# Questions on a minibinder for the ChrB C-terminal domain-containing protein

The target is the ChrB C-terminal domain-containing protein, from Bacteria.

Target sequence: MKWVTRAHVHVDRVACPWLISRFIDAQAEFIFVAEELVLEEIRKEGAIPFDIEDAELGHQEGQCSFISILKKYRIKDPAVWALAEVVNAADTDKMNENPFASGLEAIARGFSLTHPNDFENLEKQFPVYDALYAYFRLNKG

Starting binder sequence: SDAAAEGMTDEELESFLETLKQMAARRLKKANKTKDGKLKKRHMKRYRLYVKHYNAYGAVLNRRRAA

Co-folded model of the target and the binder:
Amino acid sequence: MKWVTRAHVHVDRVACPWLISRFIDAQAEFIFVAEELVLEEIRKEGAIPFDIEDAELGHQEGQCSFISILKKYRIKDPAVWALAEVVNAADTDKMNENPFASGLEAIARGFSLTHPNDFENLEKQFPVYDALYAYFRLNKG
Amino acid sequence: SDAAAEGMTDEELESFLETLKQMAARRLKKANKTKDGKLKKRHMKRYRLYVKHYNAYGAVLNRRRAA
């Protein structure tokens, strides 16, 4: 299926594609556009919006889009929920709420500088998320 | 526009209309909770954009079903 969000990925817009690709839609195709073009991509491509204002799979009640996706797809994996705590803290500027959050935010910012193309950025950051997930699987169950 | 809508299947129109409806509802809820008049006006402007698209694309589907 096709999925659409705003271009220039950072934290939530990296984490959500990772979650979608690994747990929900192995054939996911991602579309990154300027915010004003998102509605047209929904129309012409039938793309599912995520991390977009007003989208179901966006920020809700002060929580990041990653959590909205976990709830919608009823993902109960404790390691994924441990990762969600990191992503939420990093994405909602609550760095003191999780010891990994500032590190994840710094990595995301660094990759925005070295890999400003969103597809190349995801390609480099997905292994970081795979490693964190594996780490949490050993420590959370 | 009308040309974009006419190029869509009924299934594509139904899917897009449902998305517009959900986004409009969420924006209206946001506007109703907003106390700042300037921000509320911006929320209402975005809401009206979704409604405009909903009505335009909905009109094409309604015409096809009435024919």
């Amino acid at each position: 299926m096709k999925w659409v969000t705003r271009a220039h990925v950072h934290v939530d817009r990296v984490a959500c594609p990772w979650l979608i690709s690994r747990f929900i839609d192995a054939q996911a195709e991602f579309i990154f556009v300027a915010e004003e073009l998102v509605l047209e991509e929904i129309r012409k491509e039938g793309a599912i919006p995520f991390d977009i204002e007003d989208a179901e799979l966006g920020h809700q009640e002060g929580q990041c889009s990653f959590i909205s996706i976990l709830k919608k797809y009823r993902i109960k994996d404790p390691a994924v929920w441990a990762l969600a705590e990191v992503v939420n803290a990093a994405d909602t500027d609550k760095m003191n709420e999780n010891p990994f959050a500032s590190g994840l935010e710094a990595i995301a910012r660094g990759f925005s500088l070295t890999h400003p193309n969103d597809f190349e950025n995801l390609e480099k950051q997905f292994p970081v998320y795979d490693a964190l997930y594996a780490y949490f699987r050993l420590n959370k169950g | 526009s009308d040309a974009a809508a006419e190029g869509m299947t009924d299934e594509e129109l139904e899917s897009f209309l449902e998305t517009l409806k959900q986004m409009a509802a969420r924006r209206l809820k946001k506007a109703n909770k907003t106390k700042d008049g300037k921000l509320k006006k911006r929320h209402m402007k975005r809401y009206r954009l979704y409604v405009k698209h909903y009505n335009a694309y909905g009109a094409v589907l309604n015409r096809r079903r009435a024919a």

Every structure here, and every effect on binding, is a computational prediction and not a laboratory measurement.

## Arginine at 16, tyrosine at 26, asparagine at 46, threonine at 50

Four replacements enter the starting design together: arginine in place of Phe16, tyrosine in place of Arg26, asparagine in place of Arg46 and threonine in place of Tyr50. On the binder's second helix, Phe16 lies against the target's Leu39, Ile42 and Arg43, while Arg26 rests on the target's Asp54 and Glu56. On the third helix, Arg46 only grazes Asp54, and Tyr50 both hydrogen-bonds to Asp54 and rests against it. Could you kindly advise whether this set weakens or strengthens the binder's grip on the target?

It weakens it, by a wide margin, according to the prediction. The starting design remains the working design. The model finds no reliable placement for this variant, so no new contacts can be read. One likely factor is charge: Arg16 would bring a positive side chain to a greasy patch that already holds the target's Arg43. With four changes at once, though, the blame cannot be divided.

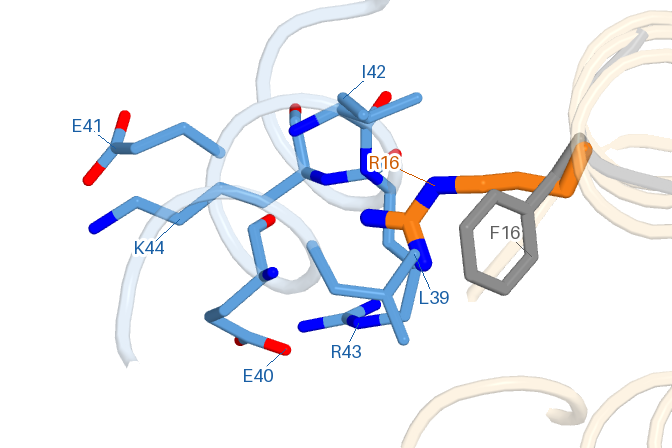
Arginine in place of Phe16, laid onto the earlier design's pose, with the old side chain in gray, the new one in orange and target residues including Leu39, Ile42 and Arg43 in blue. Only one of the repeated predictions is pictured each time, with dashes for its possible hydrogen bonds; the text goes by what most predictions agree on, which may be fewer bonds.

## Phenylalanine at 23, lysine at 26

Now the starting design takes phenylalanine in place of Met23 and lysine in place of Arg26. Both positions are on the second helix. Met23 touches only the target's Asp54; Arg26 rests on Asp54 and Glu56. Should this pair go into the affinity-maturation round?

Yes; it is predicted to improve binding, and both replacements are carried forward into the working design. Phe23 now reaches the target's Leu39, Ile42, Pro49, Ile52, Asp54 and Ala55. Lys26 hydrogen-bonds to the backbone of Glu53, Ala55 and His59 and still rests on Asp54. Nearby, the binder's Lys30 shifts its salt bridge from Asp54 to Glu53, and His53 loses most of its contact with Leu39. A larger, aromatic side chain at 23 probably covers more of the target's greasy surface, but the two replacements are not tested apart.

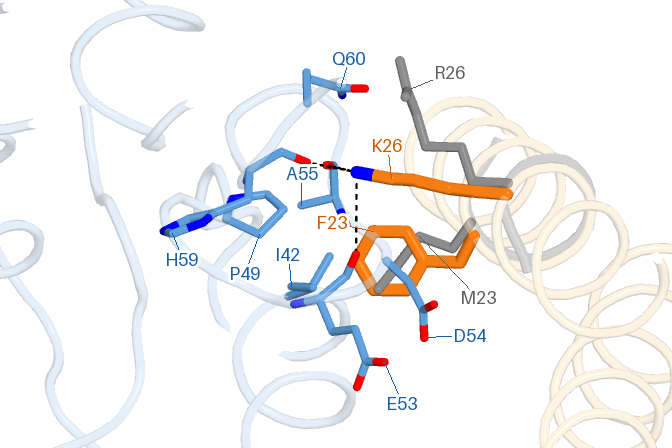
Phenylalanine in place of Met23 and lysine in place of Arg26, near the target's Ile42, Pro49, Glu53, Asp54, Ala55 and His59.

## Leucine at 16, tyrosine at 23

This variant puts leucine in place of Phe16, which lies against the target's Leu39, Ile42 and Arg43, and tyrosine in place of Phe23, which touches Leu39, Ile42, Pro49, Ile52, Asp54 and Ala55. Does the pair impair binding to the target?

Yes, binding is predicted to be badly impaired, and the working design stands. The modelled complex is too uncertain to show where either new side chain goes. Leucine is smaller than phenylalanine and has no ring, while tyrosine adds a polar hydroxyl to a side chain with mostly greasy neighbors. Either could matter, and this variant cannot say which does.

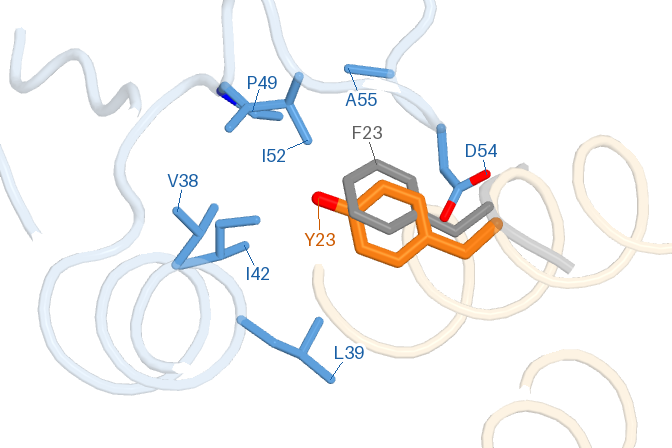
Tyrosine in place of Phe23, laid onto the earlier design's pose, near the target's Leu39, Ile42, Pro49, Ile52, Asp54 and Ala55.

## Leucine at 16, leucine at 27

Here leucine stands in place of Phe16 and also in place of Arg27. Phe16 has the same three target neighbors as before: Leu39, Ile42 and Arg43. Arg27, also on the second helix, forms salt bridges with the target's Glu53 and Asp54. How is binding affected?

Negatively, and strongly, in the prediction; neither replacement is kept. No dependable interface emerges from the model. Leu27 has no charge with which to answer the two acidic target residues, which probably costs something, but the change at 16 comes with it and may cost as much or more.

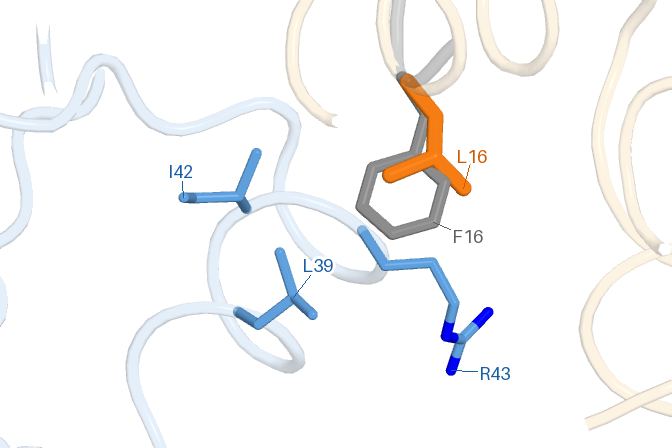
Leucine in place of Phe16, laid onto the earlier design's pose, near the target's Leu39, Ile42 and Arg43.

## Leucine at 16, isoleucine at 46

Suppose leucine in place of Phe16 is paired instead with isoleucine in place of Arg46. Phe16 sits against Leu39, Ile42 and Arg43 of the target, whereas Arg46 makes only a glancing contact with Asp54. Thinking about this pair for the binder: is it worth it?

Probably not; binding is predicted to fall a long way, and the working design is unchanged. The new contacts cannot be trusted enough to describe. Since Arg46 has so little contact to lose, the smaller, ringless side chain at 16 is the likelier source of trouble. That remains an inference, because Leu16 is never tried alone.

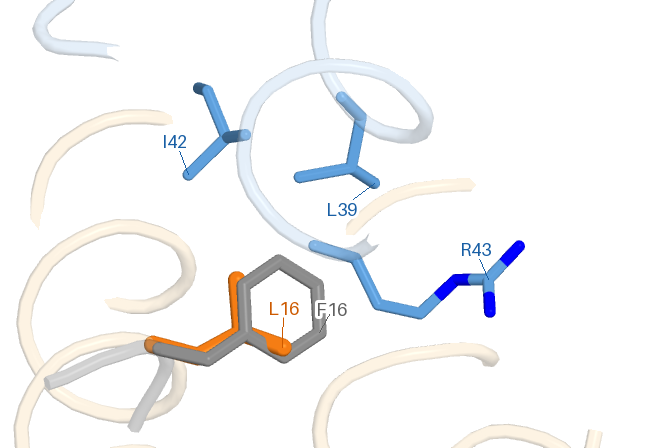
Leucine in place of Phe16, near the target's Leu39, Ile42 and Arg43.

## Arginine at 26, serine at 36, leucine at 56, alanine at 62

This variant has arginine in place of Lys26, serine in place of Asp36, leucine in place of Ala56 and alanine in place of Asn62. Lys26 hydrogen-bonds to the backbone of the target's Glu53, Ala55 and His59. The other three, one in a loop and two on the third helix, have no lasting contact with the target. Could you be kind and say whether the binder now attaches better than before?

No, about as before, by the prediction, so none of the four is carried forward. Arg26 hydrogen-bonds to the backbone of Asp54 and rests on Ala55. Lys30 gains a hydrogen bond to the backbone of Glu53 and a salt bridge with Asp54, while Phe23 loses touch with Ile52. Lysine and arginine are both long and positively charged, which may be why the exchange at 26 is tolerated.

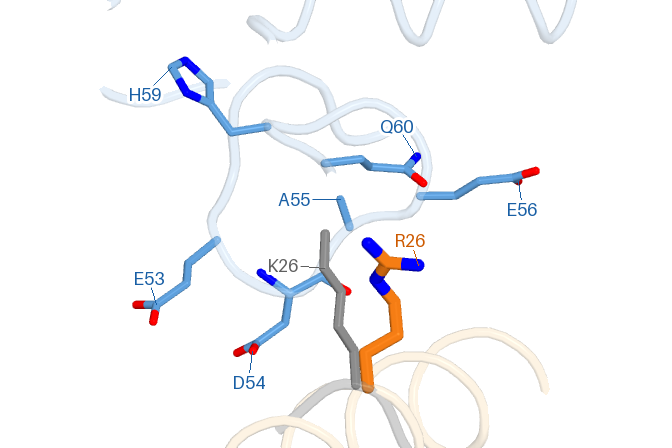
Arginine in place of Lys26, near the target's Glu53, Asp54, Ala55, Glu56 and His59.

## Isoleucine at 23, glutamate at 26, histidine at 46, arginine at 57

Four replacements arrive together: isoleucine in place of Phe23, glutamate in place of Lys26, histidine in place of Arg46 and arginine in place of Tyr57. Phe23 spans the target's greasy patch from Leu39 to Ala55, Lys26 bonds to the backbone around Glu53 to His59, Arg46 skims Asp54, and Tyr57, on the third helix, lies against Arg43. Could you kindly advise whether the grip weakens or strengthens?

It weakens greatly, the prediction says, and the working design is retained. The pose is too doubtful to interpret. Charge offers a plausible reason: Glu26 would face the target's acidic Glu53 and Asp54, and Arg57 would face its Arg43, so like meets like in both places. The loss of the ring at 23 may add to this.

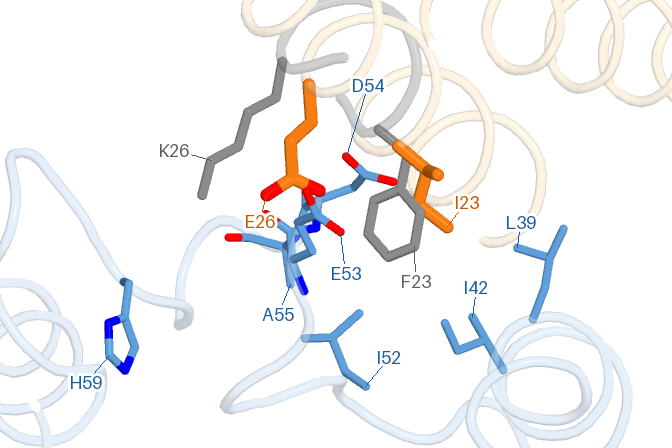
Isoleucine in place of Phe23 and glutamate in place of Lys26, laid onto the earlier design's pose, near the target's Leu39, Ile42, Ile52, Glu53, Asp54 and Ala55.

## Tyrosine at 16, proline at 20, threonine at 27, alanine at 30

All four of these positions lie on the second helix. Tyrosine comes in place of Phe16, proline in place of Leu20, threonine in place of Arg27 and alanine in place of Lys30. Leu20 touches the target's Leu39; Arg27 has salt bridges with Glu53 and Asp54, and Lys30 has one with Glu53. Phe16 keeps its place against Leu39, Ile42 and Arg43. Should the set go into the affinity-maturation round?

No; it is predicted to undermine binding severely, and nothing is carried forward. The model offers no credible arrangement at the interface. Proline fits poorly within a helix, so Pro20 may disturb the very segment that carries most of the contacts. Two positive charges facing acidic residues also vanish, and the effects cannot be separated.

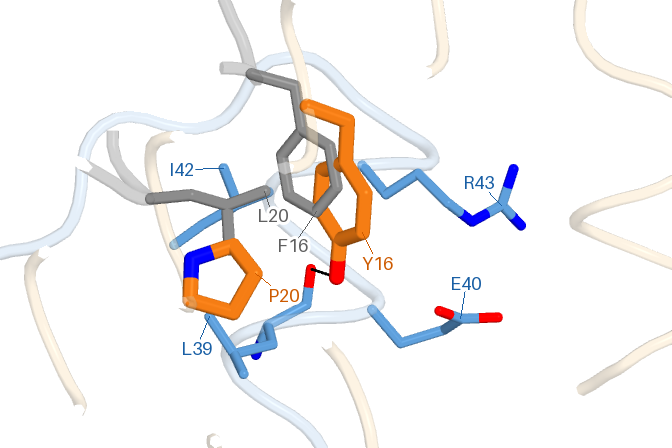
Tyrosine in place of Phe16 and proline in place of Leu20, near the target's Leu39, Ile42 and Arg43.

## Leucine at 26, aspartate at 27, tyrosine at 30, leucine at 57

The next variant carries leucine in place of Lys26, aspartate in place of Arg27, tyrosine in place of Lys30 and leucine in place of Tyr57. The first three old residues are positively charged and meet the target's acidic stretch: Lys26 through backbone hydrogen bonds, Arg27 and Lys30 through salt bridges. Tyr57 rests on Arg43. Does this set impair binding?

Yes, binding is predicted to be heavily impaired; the working design stays as it was. No interface can be assigned with confidence. Three positive charges disappear and a negative one takes the place of Arg27, opposite Glu53 and Asp54, so repulsion is a reasonable guess at part of the cause.

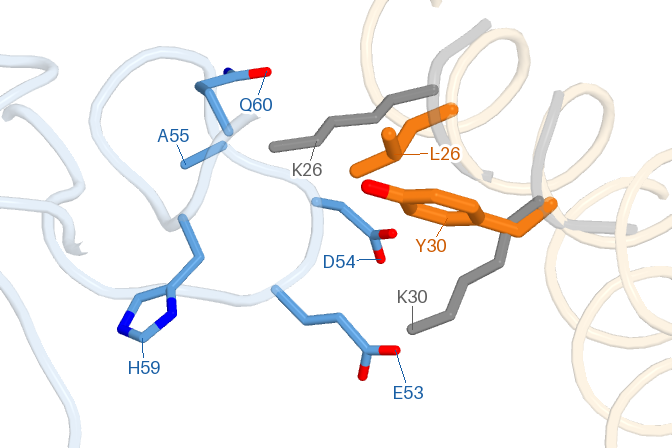
Leucine in place of Lys26 and tyrosine in place of Lys30, laid onto the earlier design's pose, near the target's Glu53, Asp54, Ala55 and His59.

## Alanine at 26, methionine at 46

Only two replacements here: alanine in place of Lys26, with its hydrogen bonds to the backbone of Glu53, Ala55 and His59, and methionine in place of Arg46, with its faint contact to Asp54. How is binding affected?

Negatively, with a large predicted loss, and neither replacement is kept. This time some contacts can be read. Ala26 scarcely meets Asp54, and Met46 has no lasting contact. Arg27 now also rests on Glu53, and Lys30 hydrogen-bonds to that residue's backbone, yet these gains do not rescue the variant. Alanine is too short and nonpolar to replace the bonds Lys26 made, which is the likelier reason, though the change at 46 is not excluded.

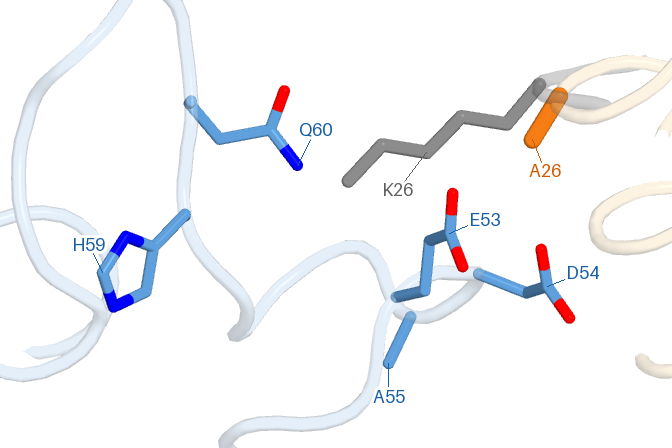
Alanine in place of Lys26, near the target's Glu53, Asp54, Ala55 and His59.

## Arginine at 26, lysine at 46, lysine at 53, alanine at 62

Arginine in place of Lys26 and alanine in place of Asn62 appear together again, now with lysine in place of Arg46 and lysine in place of His53. Lys26 bonds to the target's backbone at Glu53, Ala55 and His59. On the third helix, Arg46 and His53 make only marginal contact, with Asp54 and Leu39 respectively, and Asn62 makes none. Thinking about this set for the binder: worth it?

Probably, yes. A gain in binding is predicted, and all four replacements enter the working design. Arg26 hydrogen-bonds to the backbone of Asp54 and Ala55 and rests on Ala55 and Glu56. Lys53 now lies against Leu39, while Lys46 and Ala62 have no lasting contact. Arg27 moves its resting contact from Asp54 to Glu53, and Lys30 adds a bond to the backbone of Glu53. Arg26 and Ala62 were also in the earlier variant that came out level, so they don't obviously explain the gain; Lys53's fuller contact may help, but nothing isolates it.

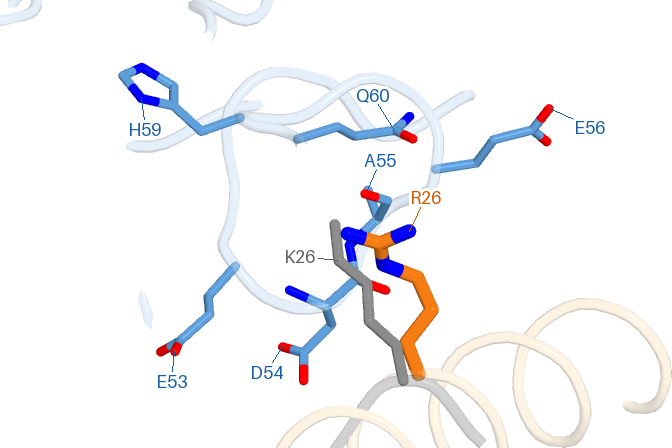
Arginine in place of Lys26, near the target's Glu53, Asp54, Ala55, Glu56 and His59.

## Tryptophan at 26, serine at 30

Tryptophan now comes in place of Arg26, which hydrogen-bonds to the backbone of Asp54 and Ala55, and serine in place of Lys30, which has both a salt bridge with Glu53 and a hydrogen bond to its backbone. Could you be kind and say whether the binder attaches to the target better than before?

No, it is predicted to attach less well, and the working design holds. Trp26 lies against Glu53 and Asp54 but has no hydrogen bond there, Ser30 reaches no lasting contact, and Arg27 no longer rests on Glu53. Two positive charges have gone from beside an acidic stretch, which probably accounts for at least part of the loss.

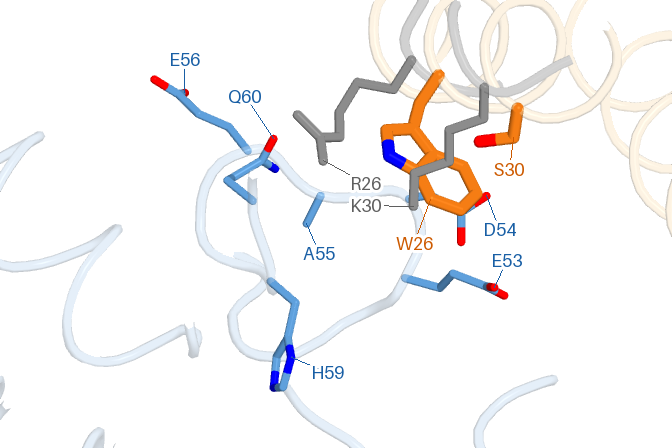
Tryptophan in place of Arg26 and serine in place of Lys30, near the target's Glu53, Asp54, Ala55, Glu56 and His59.

## Arginine at 30, phenylalanine at 50

This variant has arginine in place of Lys30, with its salt bridge and backbone bond to Glu53, and phenylalanine in place of Tyr50, which rests on the target's Leu39 and Asp54 and hydrogen-bonds to Asp54. Could you kindly advise whether the grip weakens or strengthens?

Neither; the predicted grip is essentially unchanged, and the working design is not replaced. Arg30 gives up its predecessor's contacts with Glu53 and hydrogen-bonds to the backbone of His59 instead. Phe50 keeps the contacts with Leu39 and Asp54 but loses the hydrogen bond. Positive charge at 30 and an aromatic ring at 50 both survive, which may be why little changes.

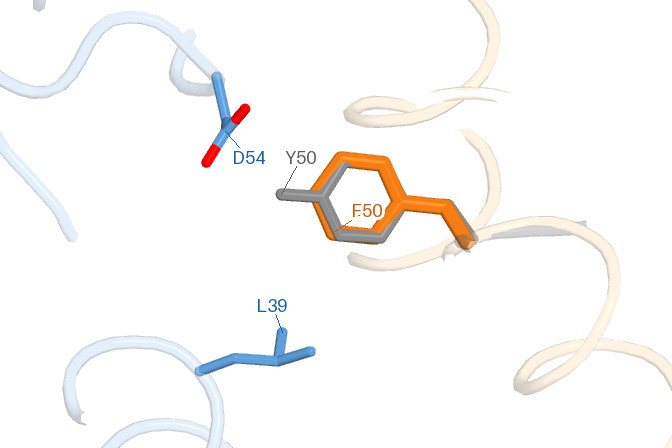
Phenylalanine in place of Tyr50, near the target's Leu39 and Asp54.

## Leucine at 23, aspartate at 27

Leucine in place of Phe23 meets aspartate in place of Arg27. Phe23 touches six target residues, among them Leu39, Ile42, Pro49 and Ile52; Arg27 has salt bridges with Glu53 and Asp54. Should the pair go into the affinity-maturation round?

No; it appears to undermine binding, with a large predicted drop, and neither replacement is carried forward. The variant's pose is not reliable enough to show new contacts. Asp27 would set a negative charge against two others, a likely source of repulsion, while Leu23 loses the aromatic ring. The share of each is unknown.

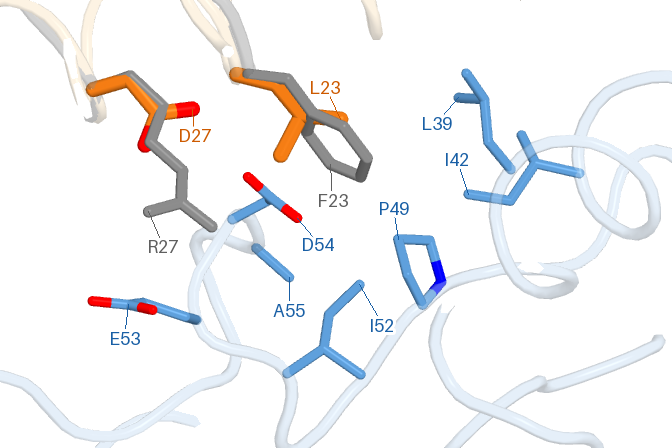
Leucine in place of Phe23 and aspartate in place of Arg27, laid onto the earlier design's pose, near the target's Leu39, Ile42, Pro49, Ile52, Glu53 and Asp54.

## Tryptophan at 16, lysine at 27

Here the replacements are milder in character: tryptophan in place of Phe16, still aromatic, and lysine in place of Arg27, still positive. The old residues are the ones lying against Leu39, Ile42 and Arg43, and bridging to Glu53 and Asp54. Does the pair impair binding?

Yes, the prediction is a severe loss, and the working design remains. Its contacts cannot be resolved. Trp16 may simply be too big for the space phenylalanine fills. Lys27 keeps the charge, so if position 27 contributes to the loss, charge alone is not enough there.

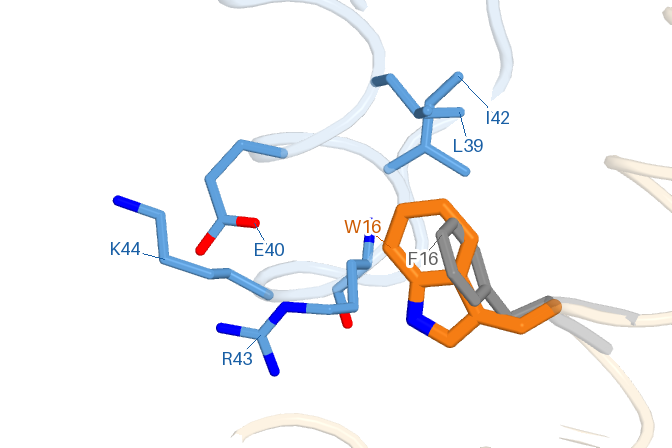
Tryptophan in place of Phe16, laid onto the earlier design's pose, near the target's Leu39, Ile42 and Arg43.

## Tyrosine at 16, leucine at 23, glutamine at 26, phenylalanine at 50

Last come tyrosine in place of Phe16, leucine in place of Phe23, glutamine in place of Arg26 and phenylalanine in place of Tyr50. The first two old residues cover the target's greasy patch, Arg26 bonds to the backbone of Asp54 and Ala55, and Tyr50 bonds to Asp54. How is binding affected?

Negatively, and by a large predicted amount; none of the four is kept. The model gives no trustworthy interface. Phe50 came through an earlier variant without harm, so suspicion falls more on the other three, where a hydroxyl is added at 16, a ring lost at 23 and a charge lost at 26.

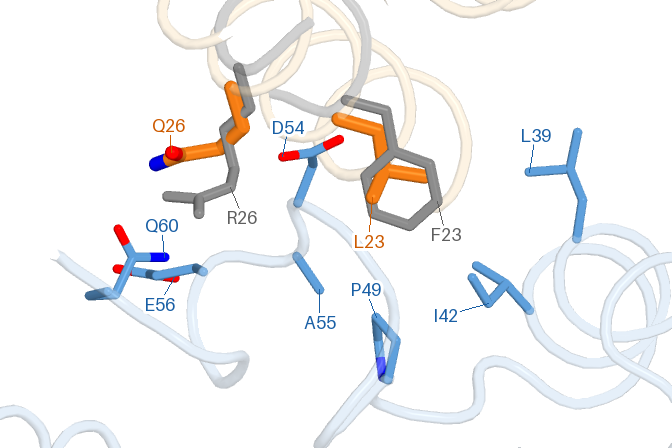
Leucine in place of Phe23 and glutamine in place of Arg26, near the target's Leu39, Ile42, Pro49, Asp54, Ala55 and Glu56.

## The design that stands at the end

The best design is the one that gained Arg26, Lys46, Lys53 and Ala62 on top of Phe23. Position 26 is therefore arginine, as at the start, and four positions differ from the starting design: 23, 46, 53 and 62. It is predicted to bind better than the starting design.

Final binder sequence: SDAAAEGMTDEELESFLETLKQFAARRLKKANKTKDGKLKKRHMKKYRLYVKKYNAYGAVLARRRAA

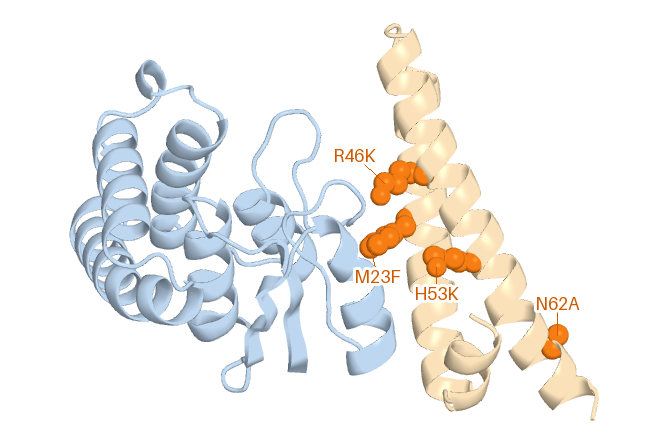
The whole final complex, with the target in pale blue, the binder in pale orange and the side chains that differ from the start as orange spheres.

## What does this target want from a binder?

The predictions favor a second helix with two kinds of side chain. For the greasy patch around the target's Leu39 and Ile42, they favor phenylalanine at 16 and 23. Every variant that changes Phe16, whether to arginine, leucine, tyrosine or tryptophan, is predicted to fare far worse, as is every one that changes Phe23 to tyrosine, isoleucine or leucine. Each carried other replacements too, so the pattern is strong but not proof.

For the acidic stretch from Glu53 to Glu56, they favor long, positive side chains. At 26, arginine and lysine both serve, while the variants with uncharged or negative residues there all lose. At 27, arginine is the only residue seen in a successful design; even the variant with lysine fails, though Phe16 changed with it. At 30, lysine or arginine looks suitable, and the variants with serine, alanine or tyrosine do worse.

On the third helix, an aromatic ring at 50 seems to matter more than its hydroxyl, and Tyr57 against the target's Arg43 is best left alone. Lysine at 46 and 53 and alanine at 62 are compatible with the best design, without proof that any one of them helps. What to avoid is negative charge facing Glu53 and Asp54, positive charge facing Arg43, and proline within the contact helix. These cautions rest on variants with several changes, so they are sensible defaults and not settled rules.